# Refining a minibinder against a UspA domain protein

The target was a UspA domain-containing protein from Methanosarcinaceae, a member of the universal stress protein family. Its binding site comprised a largely hydrophobic β-strand near the C-terminus, together with the neighbouring helices and loops.

Target sequence: MTLNNTFQKILIATDGSKYSQNAVLQGMELAKLIGAKVYALYVFNKNAYVPPVLETPIHLGSNWNVMEEMLRKEGDNAIQYAEKVAKDKKIDYEGVVVEGDPASAILEFAEQNKVDIIIMGTLGKGGLERFLLGSVTDKVVRHSKVPVLVVKKQKQN

Starting binder, 66 residues: EEEEEEEEEVDFEEFEKFLKENSDPEARELFELLKKLHEKNKGKEPTMWLIKAGGKKYYIRFPKIQ

All structures and outcomes here were computed rather than measured, so experiments might show different effects on binding.

In the starting complex, the binder's second strand paired with the target's strand through backbone hydrogen bonds, joining binder Met48, Leu50 and Lys52 to target Lys152, Val150 and Val148, respectively. The binder's second helix lay across target Phe7, Pro147 and Leu149. Each mutant was made from, and compared with, the best design so far, called the template.

## 1. E26F + T47D + L50I

The substitutions E26F + T47D + L50I gave a predicted loss in binding. In the template, helix residue Glu26 rested on target Pro147, while on the pairing strand Leu50 met target Val141 and Val150 and Thr47 made little contact. Isoleucine branches closer to the backbone than leucine, and aspartate generally suits strands poorly. Either might have mattered, but the mutant could not be placed reliably on the target.

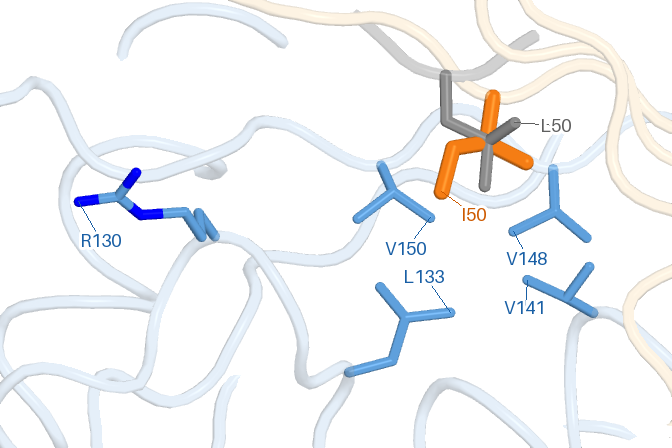
Binder substitution L50I, with the old side chain in gray, the new one in orange, and target residues including Val141 and Val150 in blue. Each close-up shows one of several predicted models, with close polar atoms joined by dashes; the text counts only contacts that most of the models share.

## 2. L30I + W49F + K52Y

A predicted loss followed L30I + W49F + K52Y. Binder Ile30 kept leucine's hydrophobic partners, but the smaller ring of Phe49 no longer reached target Gln26. Binder Tyr52 preserved the strand pairing while giving up lysine's hydrogen bond to the backbone of target Val141, and binder Ile51 lost contact with target Leu149. The losses thus clustered on the strand.

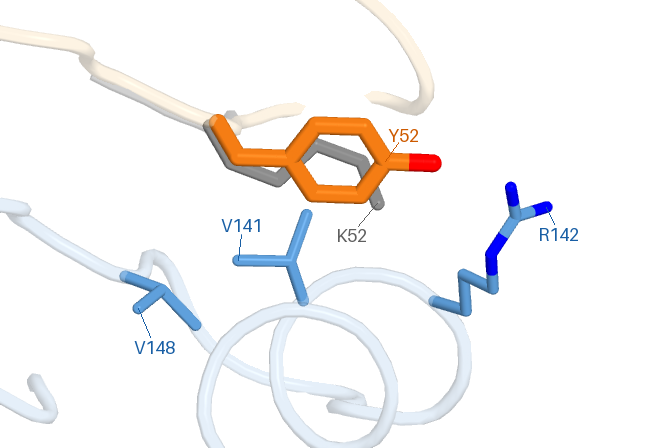
K52Y beside target Val141, Arg142 and Val148.

## 3. W49F + K52Y

The pair W49F + K52Y also produced a predicted loss, so the previous result had not required L30I. Binder Phe49 again missed target Gln26, and Tyr52 only grazed target Val141 and Val148, without lysine's hydrogen bonds. Binder Leu30 and Ile51 also parted from target Pro147 and Leu149, respectively, suggesting a poorer fit beyond the substituted sites.

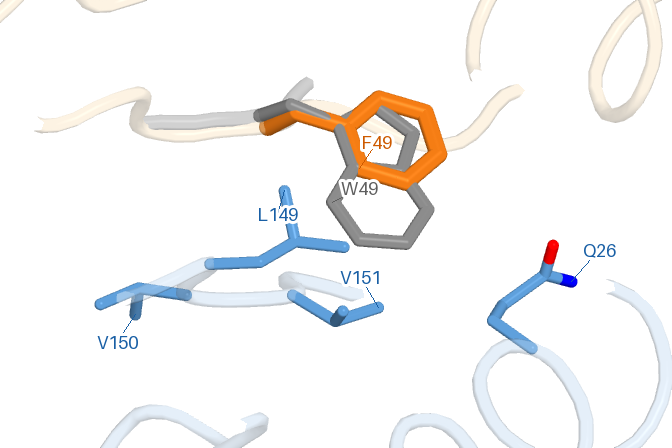
W49F near target Gln26, Leu149, Val150 and Val151.

## 4. E26Q + K52Y

With E26Q + K52Y, predicted binding was essentially unchanged, and the starting design remained the template. Binder Gln26 lay against target Pro147 as glutamate had. Binder Tyr52 lost the hydrogen bond to target Val141 but packed against both Val141 and Val148. Tyrosine was therefore tolerable in a binder retaining Trp49, which cast suspicion on W49F, although E26Q might have masked a cost.

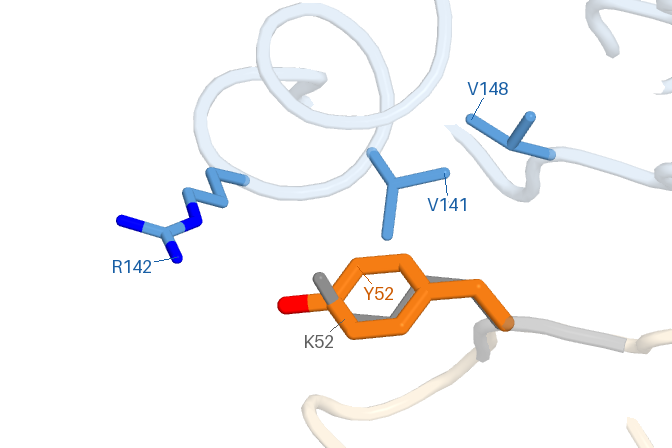
K52Y with target Val141, Arg142 and Val148.

## 5. L30I + M48E

Combining L30I + M48E brought a predicted gain, and this mutant became the template. Binder Ile30 retained target Phe7, Ile117 and Pro147 and added Leu149, covering more of the hydrophobic patch. Binder Glu48 kept the backbone hydrogen bond to target Lys152 and now packed against that residue too. An acidic side chain plausibly suited this basic neighbour better than methionine, but neither substitution was tested alone.

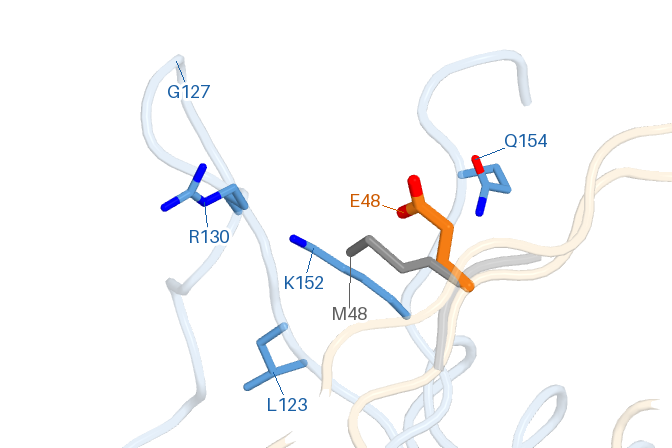
M48E among target residues including Arg130, Lys152 and Gln154.

## 6. E29L + L34E + E48Q

The mutant E29L + L34E + E48Q suffered a large predicted loss. No dependable arrangement of the complex emerged, leaving only the old contacts as clues. Leucine could not reproduce a side-chain hydrogen bond from binder Glu29 to target Thr6, and Gln48 removed the binder's negative charge beside target Lys152. Binder Glu34 introduced a charge where leucine had originally met the nonpolar target Leu149.

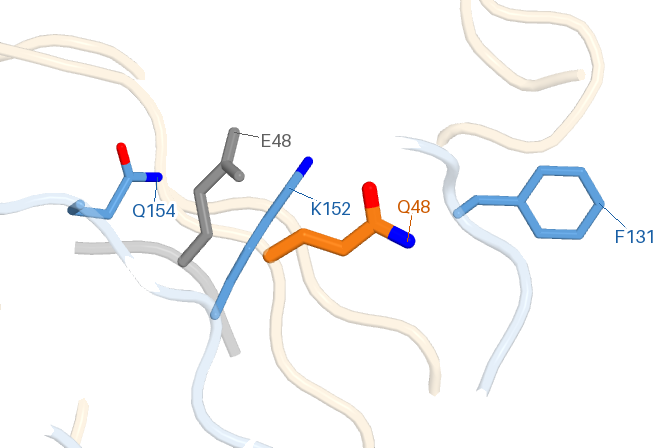
E48Q near target Phe131, Lys152 and Gln154.

## 7. W49F + L50K

Introducing W49F + L50K caused a large predicted loss. Binder Phe49 lost target Gln26, while Lys50 exchanged leucine's packing against target Leu133 and Val150 for contact with Phe131 and a hydrogen bond to its backbone. The binder shifted, and its Ile30 left target Leu149. The new bond probably could not repay the combined cost of a smaller ring and a charge in hydrophobic surroundings.

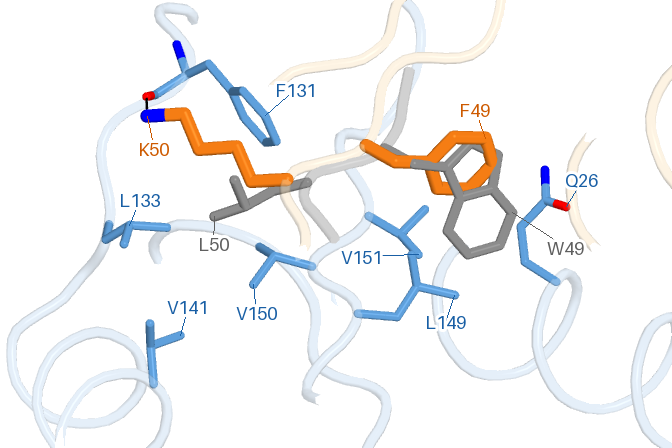
L50K and W49F with target residues including Gln26, Phe131, Leu133 and Val150.

## 8. E26Q + E29K + T47V

For E26Q + E29K + T47V the result was a predicted gain, and all three were carried forward. Contacts changed little: binder Gln26 kept target Pro147 but lost Phe7, Lys29 engaged target Thr6 and Phe7 as glutamate had, and binder Val47 stayed peripheral. Nearby, binder Leu50 traded target Leu133 for Val141. Valine's preference for strands or the reduced negative charge might have helped, but the contacts offered no clear explanation.

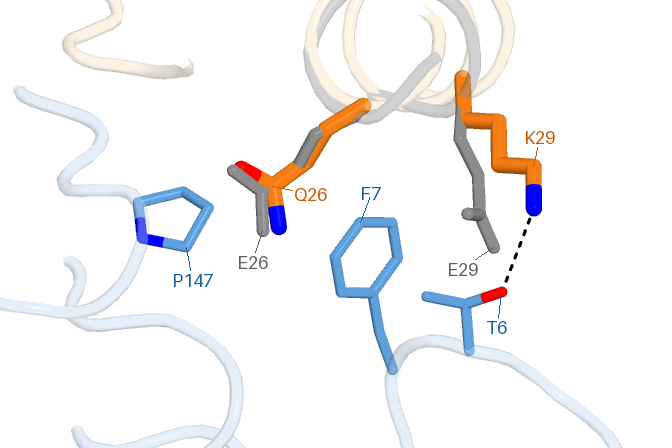
E29K and E26Q beside target Thr6, Phe7 and Pro147.

## 9. A27V + G54R

A predicted gain accompanied A27V + G54R, making this the new template. Neither binder position, 27 in the second helix or 54 in a loop, touched the target consistently before or after substitution. Binder Gln26 did regain target Phe7. Any benefit was presumably indirect, perhaps through the seating of the helix or the binder's overall charge.

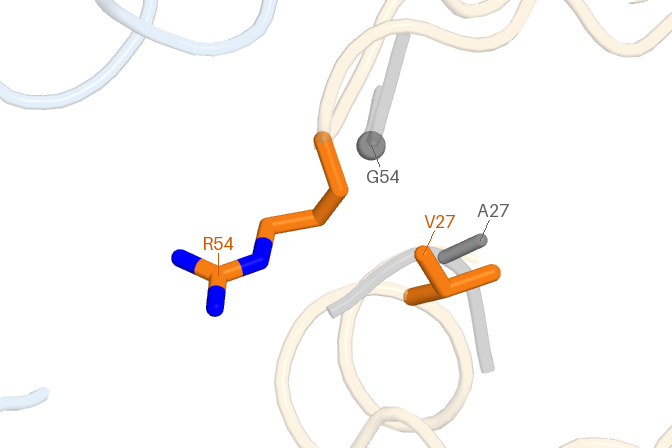
A27V and G54R, with no target residue close enough to be drawn.

## 10. W49F + L50I + K52Y

Together, W49F + L50I + K52Y led to a large predicted loss. Binder Phe49 lacked tryptophan's contacts with target Gln26 and Val150, Ile50 lacked leucine's with target Phe131 and Val150, and Tyr52 made no hydrogen bond to target Val141. The backbone bonds to target Val148 and Val150 survived, suggesting that strand pairing was insufficient without well-fitted side chains around it.

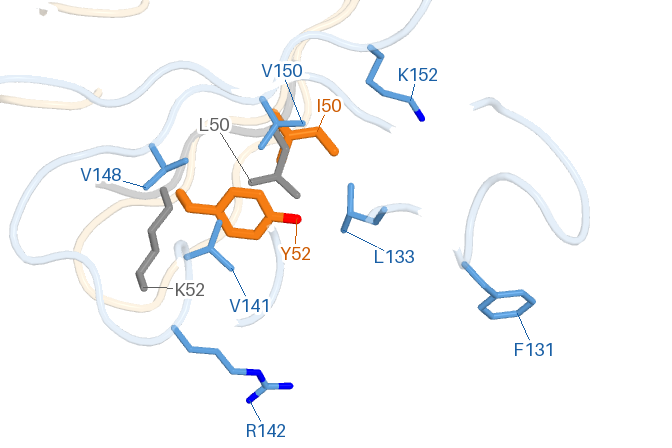
K52Y and L50I with target residues including Phe131, Val141, Val148 and Val150.

## 11. K35V + W49F + K52Y

The predicted loss from K35V + W49F + K52Y was large. Binder position 35 made no persistent target contact as either residue. On the strand, Phe49 again relinquished target Gln26 and Val150, and Tyr52 the hydrogen bond to target Val141. Binder Ile30 and Ile51 both left target Leu149, and the arrival of binder Leu34 there apparently did not compensate.

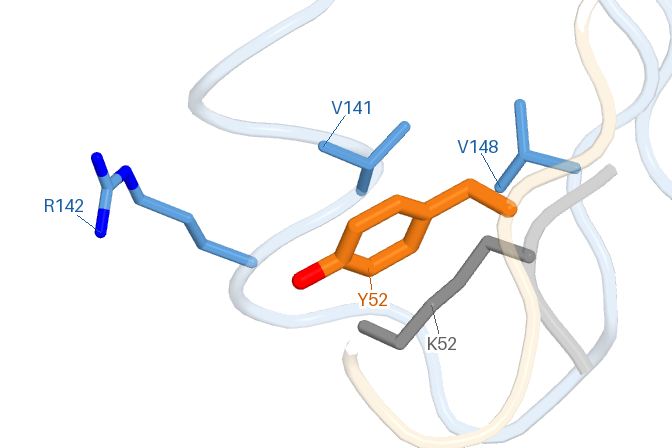
K52Y alongside target Val141, Arg142 and Val148.

## 12. I30L + L34I + L37I

The isomer exchanges I30L + L34I + L37I resulted in a large predicted loss. Binder Leu30 no longer reached target Leu149, which Ile34, like its predecessor, only brushed. Binder position 37 moved from target Glu29 to target Leu30 and Leu33, and binder Trp49 lost target Val150. Because hydrophobicity hardly changed, side-chain shape or isoleucine's weaker helix preference was the likelier cause.

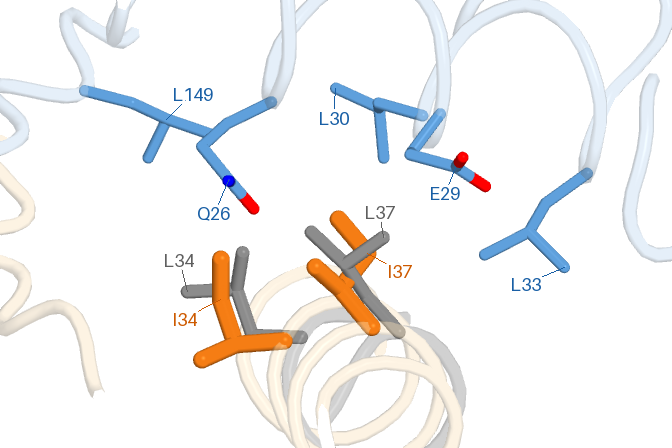
L37I and L34I near target Gln26, Glu29, Leu30, Leu33 and Leu149.

## 13. W49F + K52Y

On the current template, W49F + K52Y gave a large predicted loss. Binder Phe49 kept target Gln26 this time but lost Val150, so the Gln26 contact alone could not explain the pair's behaviour. Binder Tyr52 reached target Val150 yet lacked the hydrogen bond to Val141. As in every mutant carrying this pair, binder Ile51 lost target Leu149, consistent with disturbed packing along the strand.

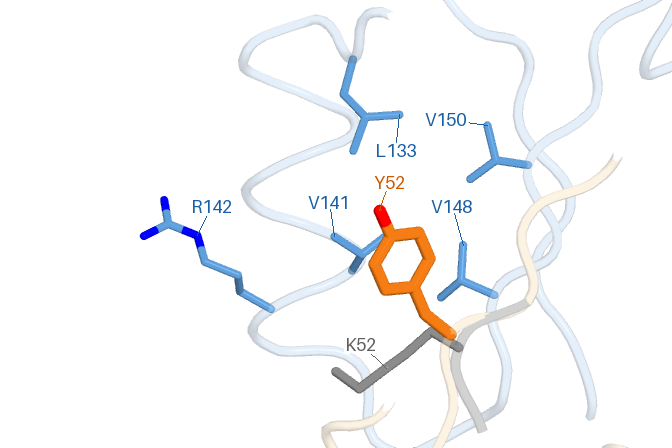
K52Y among target Leu133, Val141, Arg142, Val148 and Val150.

## 14. L33V + P46L + E48Q

A large predicted loss came with L33V + P46L + E48Q. In this template, binder Glu48 formed a salt bridge with target Lys152 and a hydrogen bond with Gln154, and neutral glutamine made neither. The shorter binder Val33 kept target Ile34 but exchanged target Phe7 for Leu30. Binder Leu46 gained packing and a backbone hydrogen bond with target Gln154, apparently too little to offset these changes.

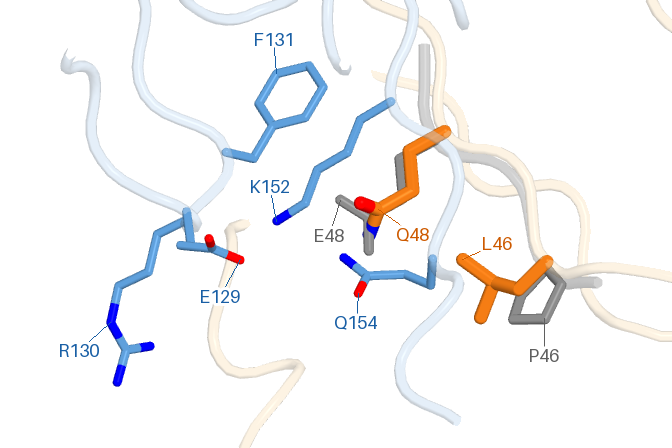
E48Q and P46L beside target residues including Phe131, Lys152 and Gln154.

## 15. Q26A + L37Q + L50F

Substituting Q26A + L37Q + L50F incurred a large predicted loss. The small binder Ala26 lost target Pro147 and scarcely reached Phe7, while binder Phe50 kept target Val150 but lost Phe131. Binder Gln37 formed new hydrogen bonds with target Gln26. Such bonds must compete with water, and may have been worth less than the packing surrendered elsewhere.

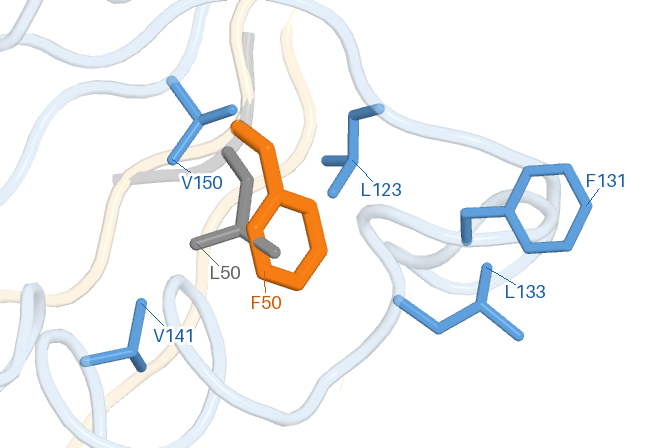
L50F with target Leu123, Phe131, Leu133, Val141 and Val150.

## 16. Q26L + L37K

The outcome of Q26L + L37K was a large predicted loss. In the template, Gln26 lay against target Phe7 and Pro147, and Leu37 against target Glu29. Leucine near a nonpolar patch and lysine near an acid both looked chemically reasonable, yet the mutant had no well-defined position on the target, so the cause remained unresolved.

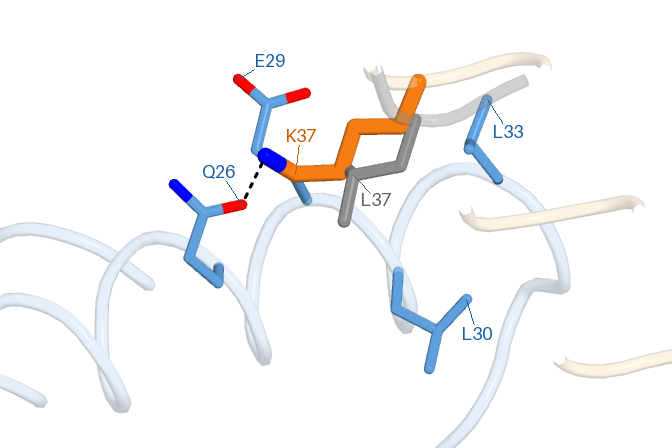
L37K near target Gln26, Glu29, Leu30 and Leu33.

## 17. K29D + L50F + Y59E

With K29D + L50F + Y59E, the binder showed a large predicted loss. Its Asp29 hydrogen-bonded to target Thr6 but lacked lysine's long aliphatic stem, and contact with target Phe7 disappeared. Binder Leu50 and Tyr59 had both touched target Phe131, whereas neither replacement did, although Phe50 reached target Val141. Uncovering these aromatic target residues plausibly contributed.

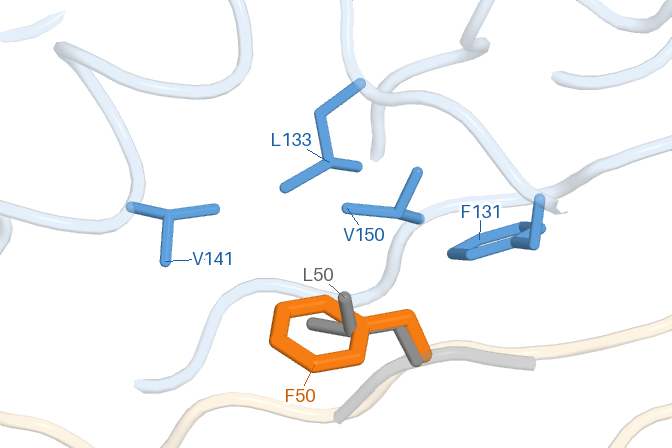
L50F beside target Phe131, Leu133, Val141 and Val150.

## 18. W49M + L50M

The double substitution W49M + L50M yielded a large predicted loss. Binder Met50 kept leucine's partners and added target Val141, but Met49 lost target Val150 and binder Ile30 lost target Leu149. These modest changes did not fully explain the size of the effect. Flexible methionines may have held the interface less precisely than a rigid indole and a branched leucine.

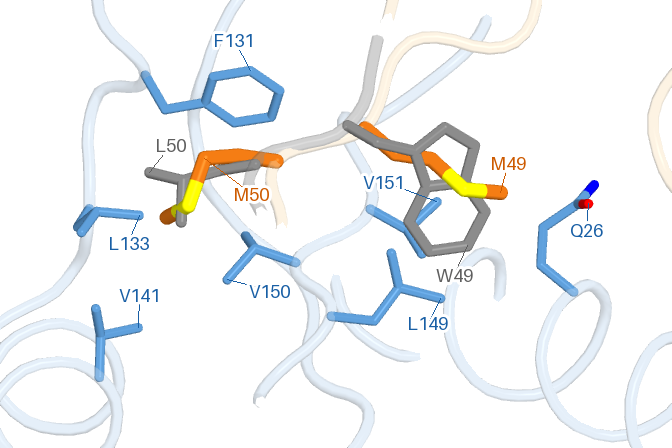
L50M and W49M among target residues including Phe131, Val141, Leu149 and Val150.

## 19. L33D + L37V + K57I

No appreciable predicted change followed L33D + L37V + K57I, and the template was retained. Binder Asp33 left target Phe7 and Ile34 for target Leu30 and Leu33. Binder Val37 kept target Glu29 and added target Leu30, while position 57, on the binder's third strand, remained marginal. The tolerance of aspartate suggested that this edge of the interface could rearrange, and argued against blaming mutant 14 simply on the lost contact with target Phe7.

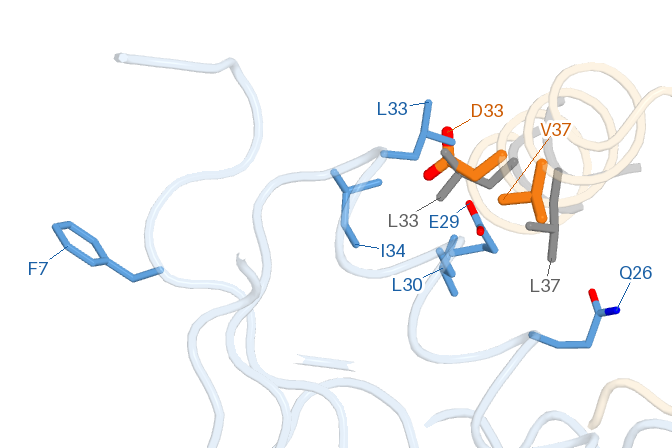
L37V and L33D near target Phe7, Gln26, Glu29, Leu30, Leu33 and Ile34.

## The final design and the target's preferences

The best design was mutant 9, which carried E26Q + A27V + E29K + L30I + T47V + M48E + G54R and showed a large predicted gain over the start.

Final sequence: EEEEEEEEEVDFEEFEKFLKENSDPQVRKIFELLKKLHEKNKGKEPVEWLIKARGKKYYIRFPKIQ

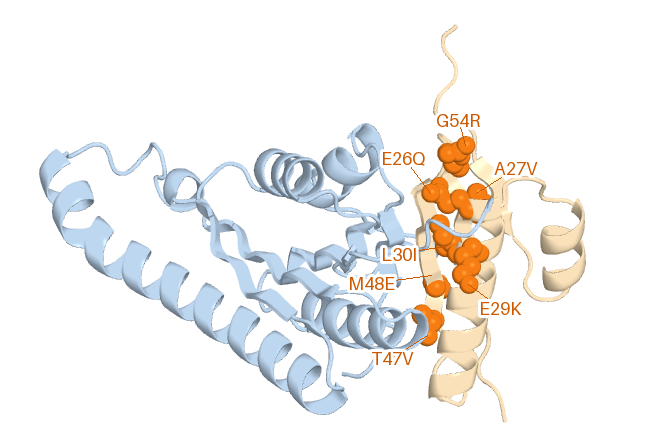
The final complex, with the target in pale blue, the binder in pale orange, and side chains that differ from the start as orange spheres.

The predictions favored a binder strand paired with target Val148, Val150 and Lys152 and furnished with closely fitting side chains. These were an acidic Glu48 for target Lys152, a broad Trp49 ring over target Leu149 to Val151, Leu50 against target Phe131 and Val150, and Ile51 against target Leu149. Binder Lys52 bonded to the backbone of target Val141, although tyrosine was tolerated in one mutant that kept Trp49. Binder Tyr59 helped cover target Phe131.

On the binder's helix, the favored arrangement placed hydrophobic Ile30 among target Phe7, Pro147 and Leu149, flanked by the long polar side chains of binder Gln26 and Lys29. Binder positions 33 and 37 accepted some variation. Further salt bridges joined binder Glu9 to target Arg130 and binder Lys40 to target Glu29.

The predictions disfavored every combination that replaced binder Trp49 or Leu50, neutralized Glu48 or altered Leu34, even when the exchange looked conservative. Since substitutions were always made in groups, these warnings applied most firmly to the combinations tested.